# Tuning a minibinder against RsfS

The target is the ribosomal silencing factor RsfS from Bacteroidota.

Target sequence: MEKTEKLVDTIIKGVQEKKGEEIVVINLTEIEGAIAKYFVICQGNSPTQVEAIASSIGDIVRESLHEKPIHVAGLGNNQWVAIDFSDVLVHVFLPETRTYYNLEMLWEDAKLTKIPNLD

Starting binder: MEEELKRLKIRALFLFVEVDNNVPDPEIPADKWQKVVDLIRGGDKSVEESIASARELIAEQKRLLQ

Backbone model:
Amino acid sequence: MEKTEKLVDTIIKGVQEKKGEEIVVINLTEIEGAIAKYFVICQGNSPTQVEAIASSIGDIVRESLHEKPIHVAGLGNNQWVAIDFSDVLVHVFLPETRTYYNLEMLWEDAKLTKIPNLD
Amino acid sequence: MEEELKRLKIRALFLFVEVDNNVPDPEIPADKWQKVVDLIRGGDKSVEESIASARELIAEQKRLLQ
């Protein structure tokens, strides 16, 4: 498994650990000029859950892969938390904020993979 | 130049996320979001023109943080 794909899988586990939902992985590897190789987009149902999801992602990536994010934006208000892992950009949204910005539409021509919610 | 542009695009995106959380006027985030979208998607601008546009947007974002 490639390093970047292992990072994506680890991020997904961190999202799932805090019951993040509606996980979408956007594969940008065939898109020329893309700002990353992958986006991981998900949501929490409250600002507290959004922060817990973001923290969980940071913790599991640090523990499993010994990596840390270059930058995190949006903590505090927790409407949209973005996490920069260089080749992978993670976005944790409240549902209303996700619908408003509609990041998935930026990359309509990229391959999207929806990860089923755990139950 | 292309690597510089990629970094500037990411920075503009992350500054938008940080600034959007603090702006009370909802129309300002919509205008700024379109600028970020246009930058990230590109268009018919050269790499050099895109870098200049990105730097201008980032400078404006930084002024709002003061």

All structures and binding outcomes here are computed predictions, not measurements.

## Helix 1 against the target's strands and Ile35 loop

Val17, in the binder's first helix, rests against the target's Ala73, Trp80 and Ala82. Could mutating valine 17 to tyrosine boost predicted affinity?

Result: No, predicted binding falls sharply. No reliable bound structure emerges, perhaps because the ring is too large for the space valine fills.

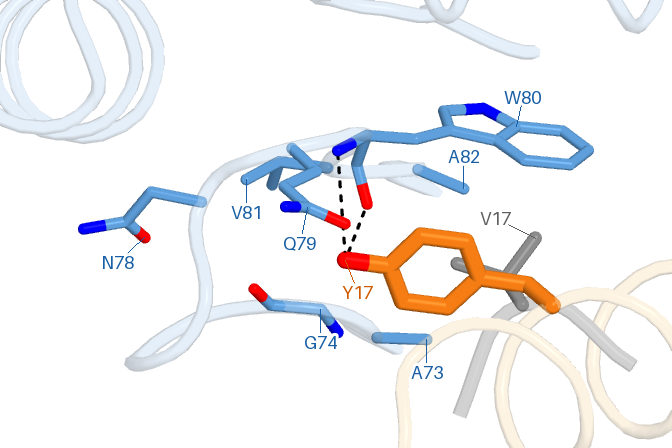
Valine 17 (gray) to tyrosine (orange), with target residues in blue, including Ala73, Trp80 and Ala82. Each close-up shows one of several predicted models, with close polar atoms joined by dashes; the description keeps to bonds found in a majority of the models.

What does mutating the same valine 17 to tryptophan do to recognition of the target?

Result: Predicted recognition suffers badly. Again the binder cannot be placed with confidence, suggesting that this site has no room for large aromatics.

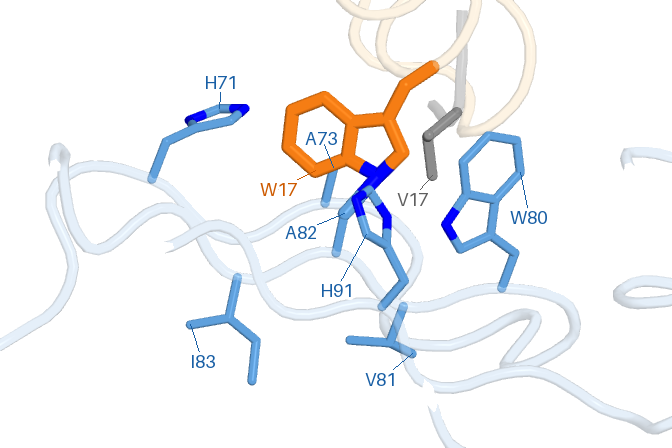
Valine 17 to tryptophan, near the target's His71, Ala73, Trp80 and Ala82.

The binder's Lys9 lies against Ile35 in a target loop. If we mutate lysine 9 to asparagine, does binding go down?

Result: Yes, it is predicted to drop steeply. There is no dependable complex to inspect, but asparagine may cover Ile35 poorly, and it tends to destabilize helices.

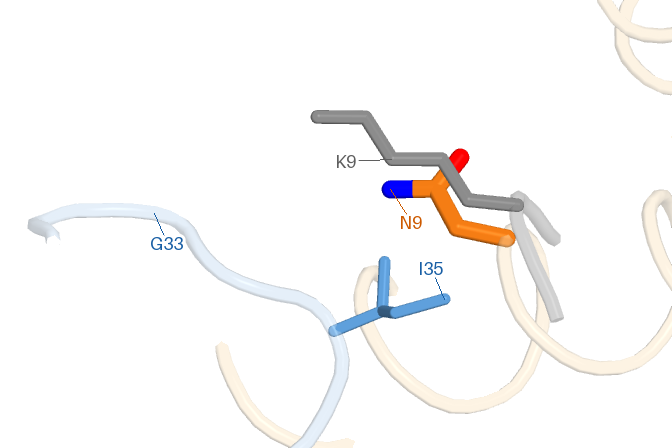
Lysine 9 to asparagine, beside the target's Gly33 and Ile35.

Back at the target's Ala73, Trp80 and Ala82, does mutating valine 17 to leucine undermine the running best, still the starting design?

Result: No, it keeps pace in the prediction. Leucine touches the same residues, so a modestly larger aliphatic group seems to fit. Elsewhere, the binder's Ile40 reaches target Ile35, while its Phe14, Glu18 and Trp33 give up some contact. Valine stays.

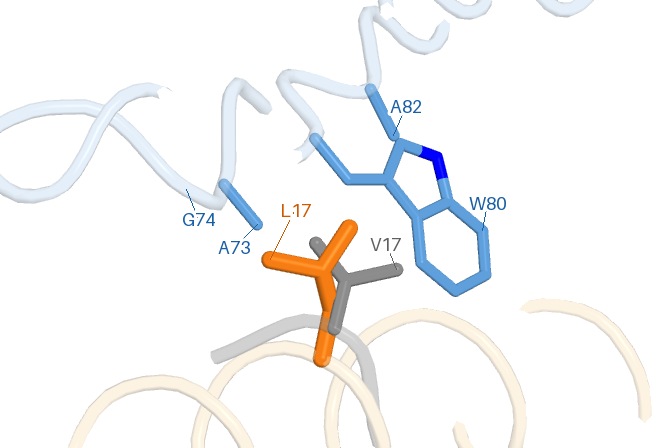
Valine 17 to leucine, among the target's Ala73, Gly74, Trp80 and Ala82.

## Helix 3 and the length of helix 1

Ser50, in the binder's third helix, has no consistent contact with the target. How does mutating serine 50 to glutamine affect binding strength?

Result: Predicted strength increases, and this becomes the running best. Gln50 has no consistent contact either, but the binder's Asn21 gains hydrogen bonds to the target backbone at Gln79 and Trp80, as does its Arg41 at Met105. Some packing on target Leu106 is lost. Glutamine may act indirectly by stabilizing its helix.

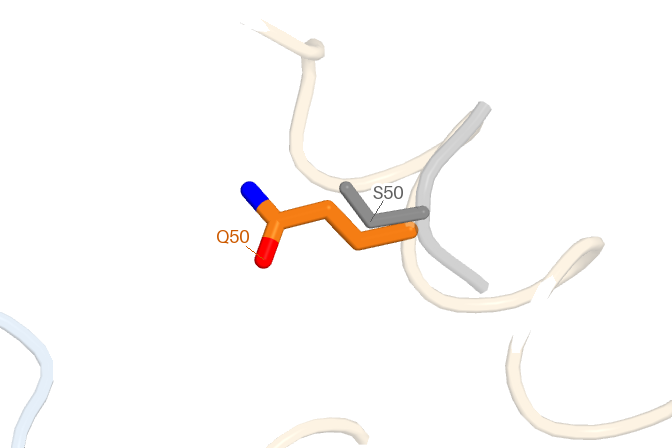
Serine 50 to glutamine, with no target residue near enough to show.

The binder's Ile10 leans on target Ile35. Is mutating isoleucine 10 to threonine an improvement over the running best?

Result: No, it is predicted to be on par, so isoleucine stays. Threonine only grazes the target's Ile35 and Asp84, suggesting that close packing here is dispensable.

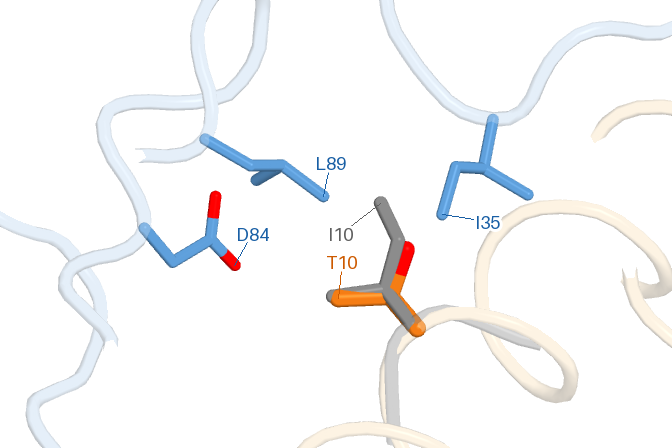
Isoleucine 10 to threonine, near the target's Ile35, Asp84 and Leu89.

Farther along helix 1, Asn21 touches the target's Gly74 and hydrogen-bonds with its Asn77, Gln79 and Trp80. Could mutating asparagine 21 to leucine boost binding?

Result: No, computed binding stays level, and asparagine is kept. Leucine settles against the target's Trp80 and Tyr101. The binder's Asn22 gains a hydrogen bond to target Asn77, while its Asp20 loses hold of Tyr101. Nonpolar packing may offset the lost bonds.

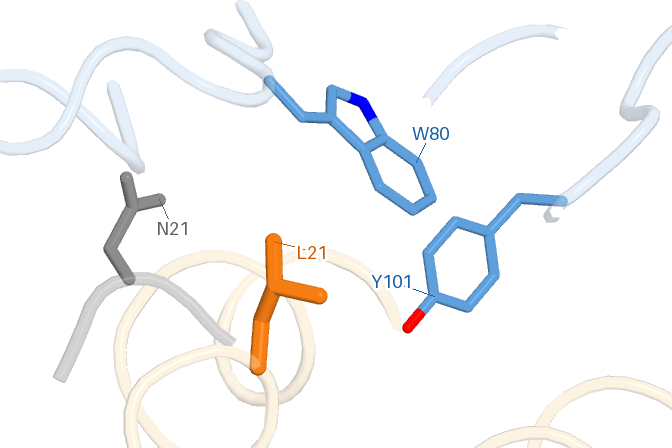
Asparagine 21 to leucine by the target's Trp80 and Tyr101, with the old binder overlaid on the new pose.

Returning to the contact with target Ile35, how does mutating isoleucine 10 to histidine affect recognition?

Result: Predicted recognition is essentially the same, so isoleucine remains. Histidine hydrogen-bonds to the target's Asp84 and Ile35 backbone and touches its Ser86 and Leu89. Neighboring binder residues gain contacts too, but bonds to the target's Gln79 and Met105 disappear. A richer set of contacts need not mean a better design.

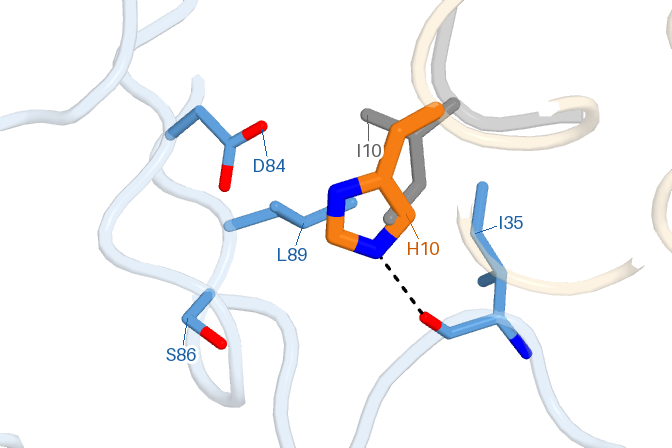
Isoleucine 10 to histidine, among the target's Ile35, Asp84, Ser86 and Leu89.

The binder's Glu18 touches target Ala73 and hydrogen-bonds to the backbone of the adjacent Gly74. If we mutate glutamate 18 to aspartate, does binding go down?

Result: No, it is expected to hold steady. The shorter acid preserves both interactions, which probably explains the tie, although the binder's Asn21 loses its bond to target Gln79. Glutamate stays.

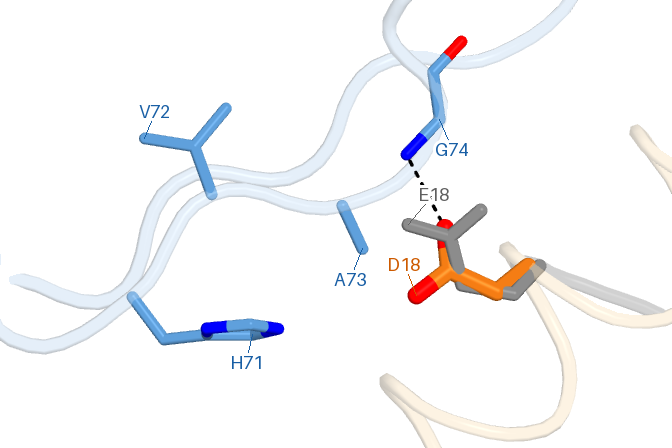
Glutamate 18 to aspartate, alongside target residues His71 through Gly74.

## Around the target's Tyr101 and Ile35

Pro29, in the binder's second helix, just brushes target Tyr101. Does mutating proline 29 to lysine undermine what the running best does well?

Result: No, it builds on it with a large predicted gain, and Lys29 joins Gln50 in the running best. Lysine makes no lasting target contact, and the bond from binder Asn21 to target Gln79 is lost, so the contacts do not explain the gain. Replacing proline may favor the local fold, or the added charge may help.

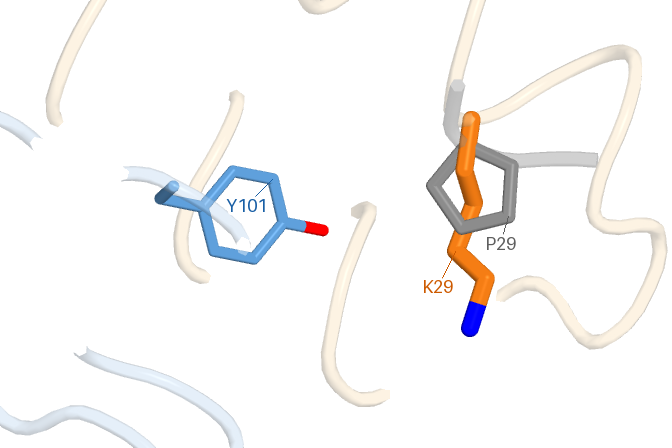
Proline 29 to lysine, with the target's Tyr101.

The binder's Lys9 still rests on target Ile35. What is the impact of mutating lysine 9 to threonine?

Result: Predicted binding strength is about unchanged, and lysine stays. Threonine keeps the Ile35 contact, with small shifts in packing elsewhere. Charge thus seems unnecessary here, and threonine's methyl group may supply nonpolar surface that asparagine lacks.

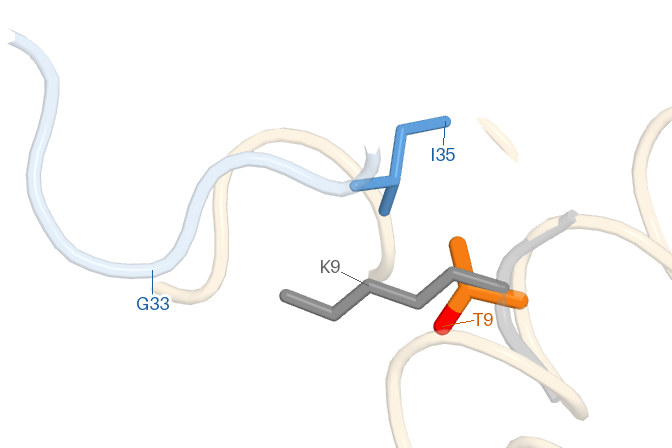
Lysine 9 to threonine, beside the target's Gly33 and Ile35.

With Lys29 in place, the binder's Glu18 still meets the target's Ala73 and Gly74. Is mutating glutamate 18 to aspartate an improvement in this setting?

Result: No, the prediction is again on par, and glutamate is retained. This time aspartate scarcely reaches either residue, hinting that the hydrogen bond is not essential.

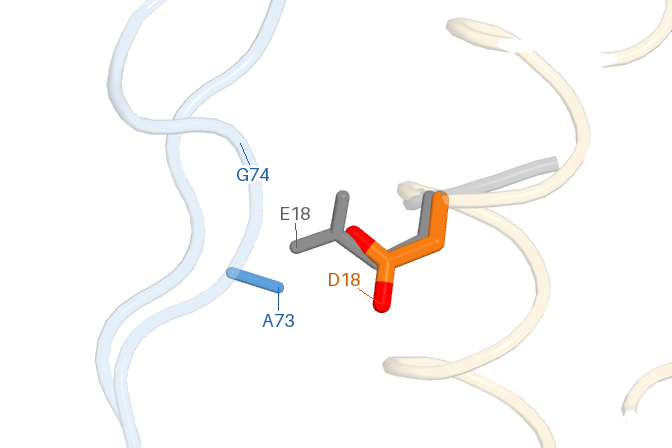
Glutamate 18 to aspartate, near the target's Ala73 and Gly74.

The binder's Ile10 now touches both Ile35 and Leu89 on the target. Could mutating isoleucine 10 to phenylalanine boost affinity?

Result: No, predicted binding is far weaker. The ring contacts the target's Ile35, Asp84 and Leu89, while the binder's Ile40 loses Ile35. Since histidine is tolerated, the trouble may be a slightly larger ring that crowds Asp84 without offering a hydrogen bond.

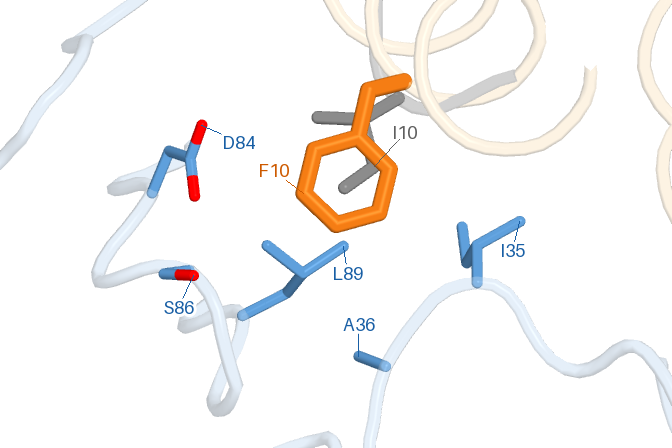
Isoleucine 10 to phenylalanine, among the target's Ile35, Asp84 and Leu89.

Arg41, in the binder's second helix, hydrogen-bonds to the target backbone at Met105 and Leu106. What does mutating arginine 41 to glutamine do to recognition?

Result: Modelled recognition looks much the same, so arginine stays. Glutamine keeps only the bond to Leu106, suggesting that a neutral donor is enough.

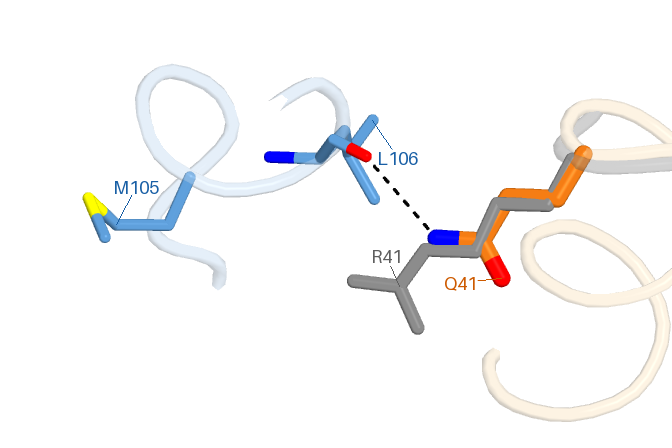
Arginine 41 to glutamine, beside the target's Met105 and Leu106.

Asp20, in the binder's first helix, lies against target Tyr101 and hydrogen-bonds to it. If we mutate aspartate 20 to alanine, does binding go down?

Result: No, it is predicted to go up, and Ala20 enters the running best. Alanine nestles against the target's Trp80 and Tyr101. The binder's Val17 and Asn21 gain contacts, while its Ile10 and Ile40 lose some. This aromatic patch may prefer a small, helix-friendly nonpolar residue to a partly buried charge.

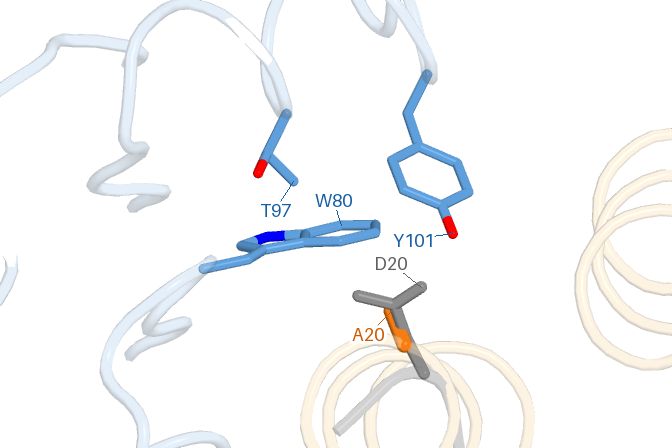
Aspartate 20 to alanine, near the target's Trp80, Thr97 and Tyr101.

## The binder's N-terminal edge

Met1 precedes the binder's first helix and has no regular partner on the target. Does mutating methionine 1 to proline undermine the running best?

Result: No, predicted binding keeps pace, probably because proline does not engage the target either. Methionine stays.

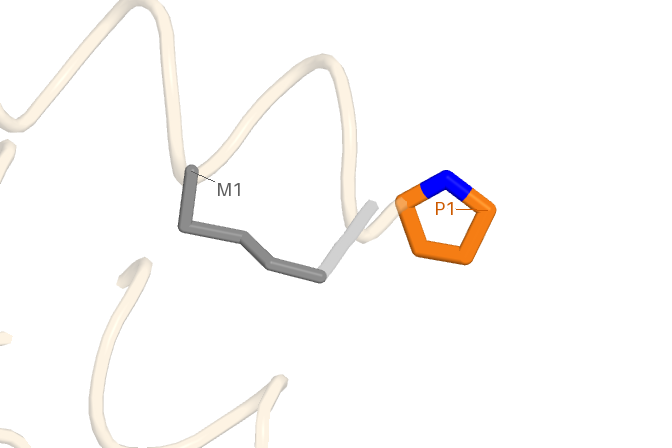
Methionine 1 to proline, with the old binder overlaid on the new pose and no target residue in range.

Lys6, early in the binder's first helix, touches target Ile35. How does mutating lysine 6 to phenylalanine affect binding strength?

Result: Computed strength is essentially unaffected, and lysine is kept. The ring also rests on Ile35, apparently doing no more than lysine's hydrocarbon stem.

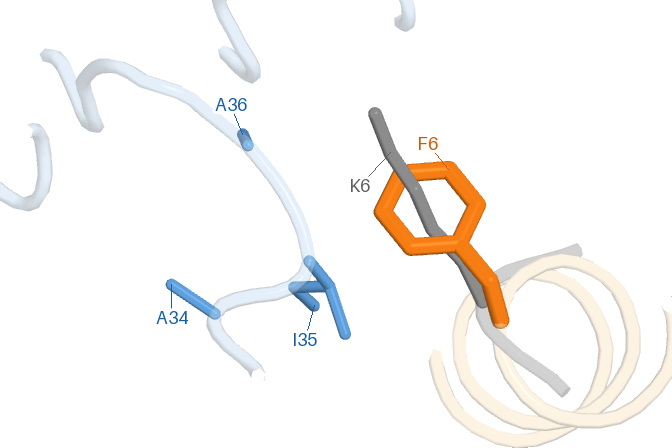
Lysine 6 to phenylalanine, beside the target's Ala34, Ile35 and Ala36.

## What RsfS wants from a binder

The best design overall combines serine 50 to glutamine, proline 29 to lysine and aspartate 20 to alanine. It is predicted to bind far better than the start, with a confidently modelled interface.

Final binder: MEEELKRLKIRALFLFVEVANNVPDPEIKADKWQKVVDLIRGGDKSVEEQIASARELIAEQKRLLQ

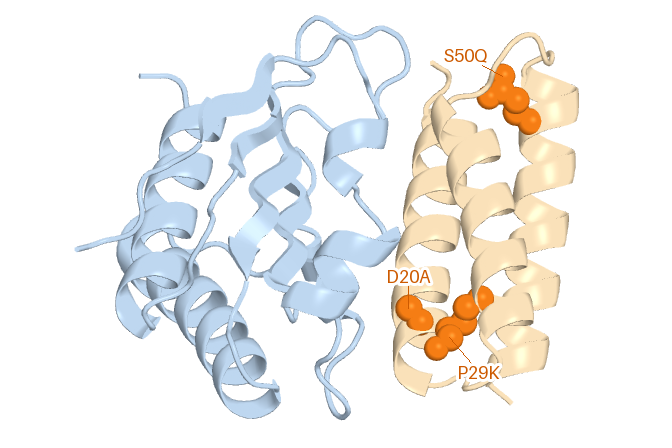
The final complex, with the target pale blue, the binder pale orange and the mutated side chains as orange spheres.

The predictions favor a nonpolar face on helix 1. The binder's Leu13, Phe14, Phe16 and Val17 cover the target's strands around Ala73, Trp80 and Ala82. From helix 2, Trp33, Val37 and Ile40 extend that cover across the target's Tyr101, Leu103, Leu106 and Trp107.

On the binder, they favor valine or leucine at position 17 and alanine over aspartate at 20. Positions 18, 21 and 41 supply hydrogen bonds to the target backbone, yet accept aspartate, leucine and glutamine respectively. Near target Ile35, binder position 9 takes lysine or threonine, and position 10 takes isoleucine, threonine or histidine.

The predictions disfavor large aromatics at 17, phenylalanine at 10 and asparagine at 9. They also reward looking beyond the contact surface, since the binder's Lys29 and Gln50 each help without holding on to the target themselves.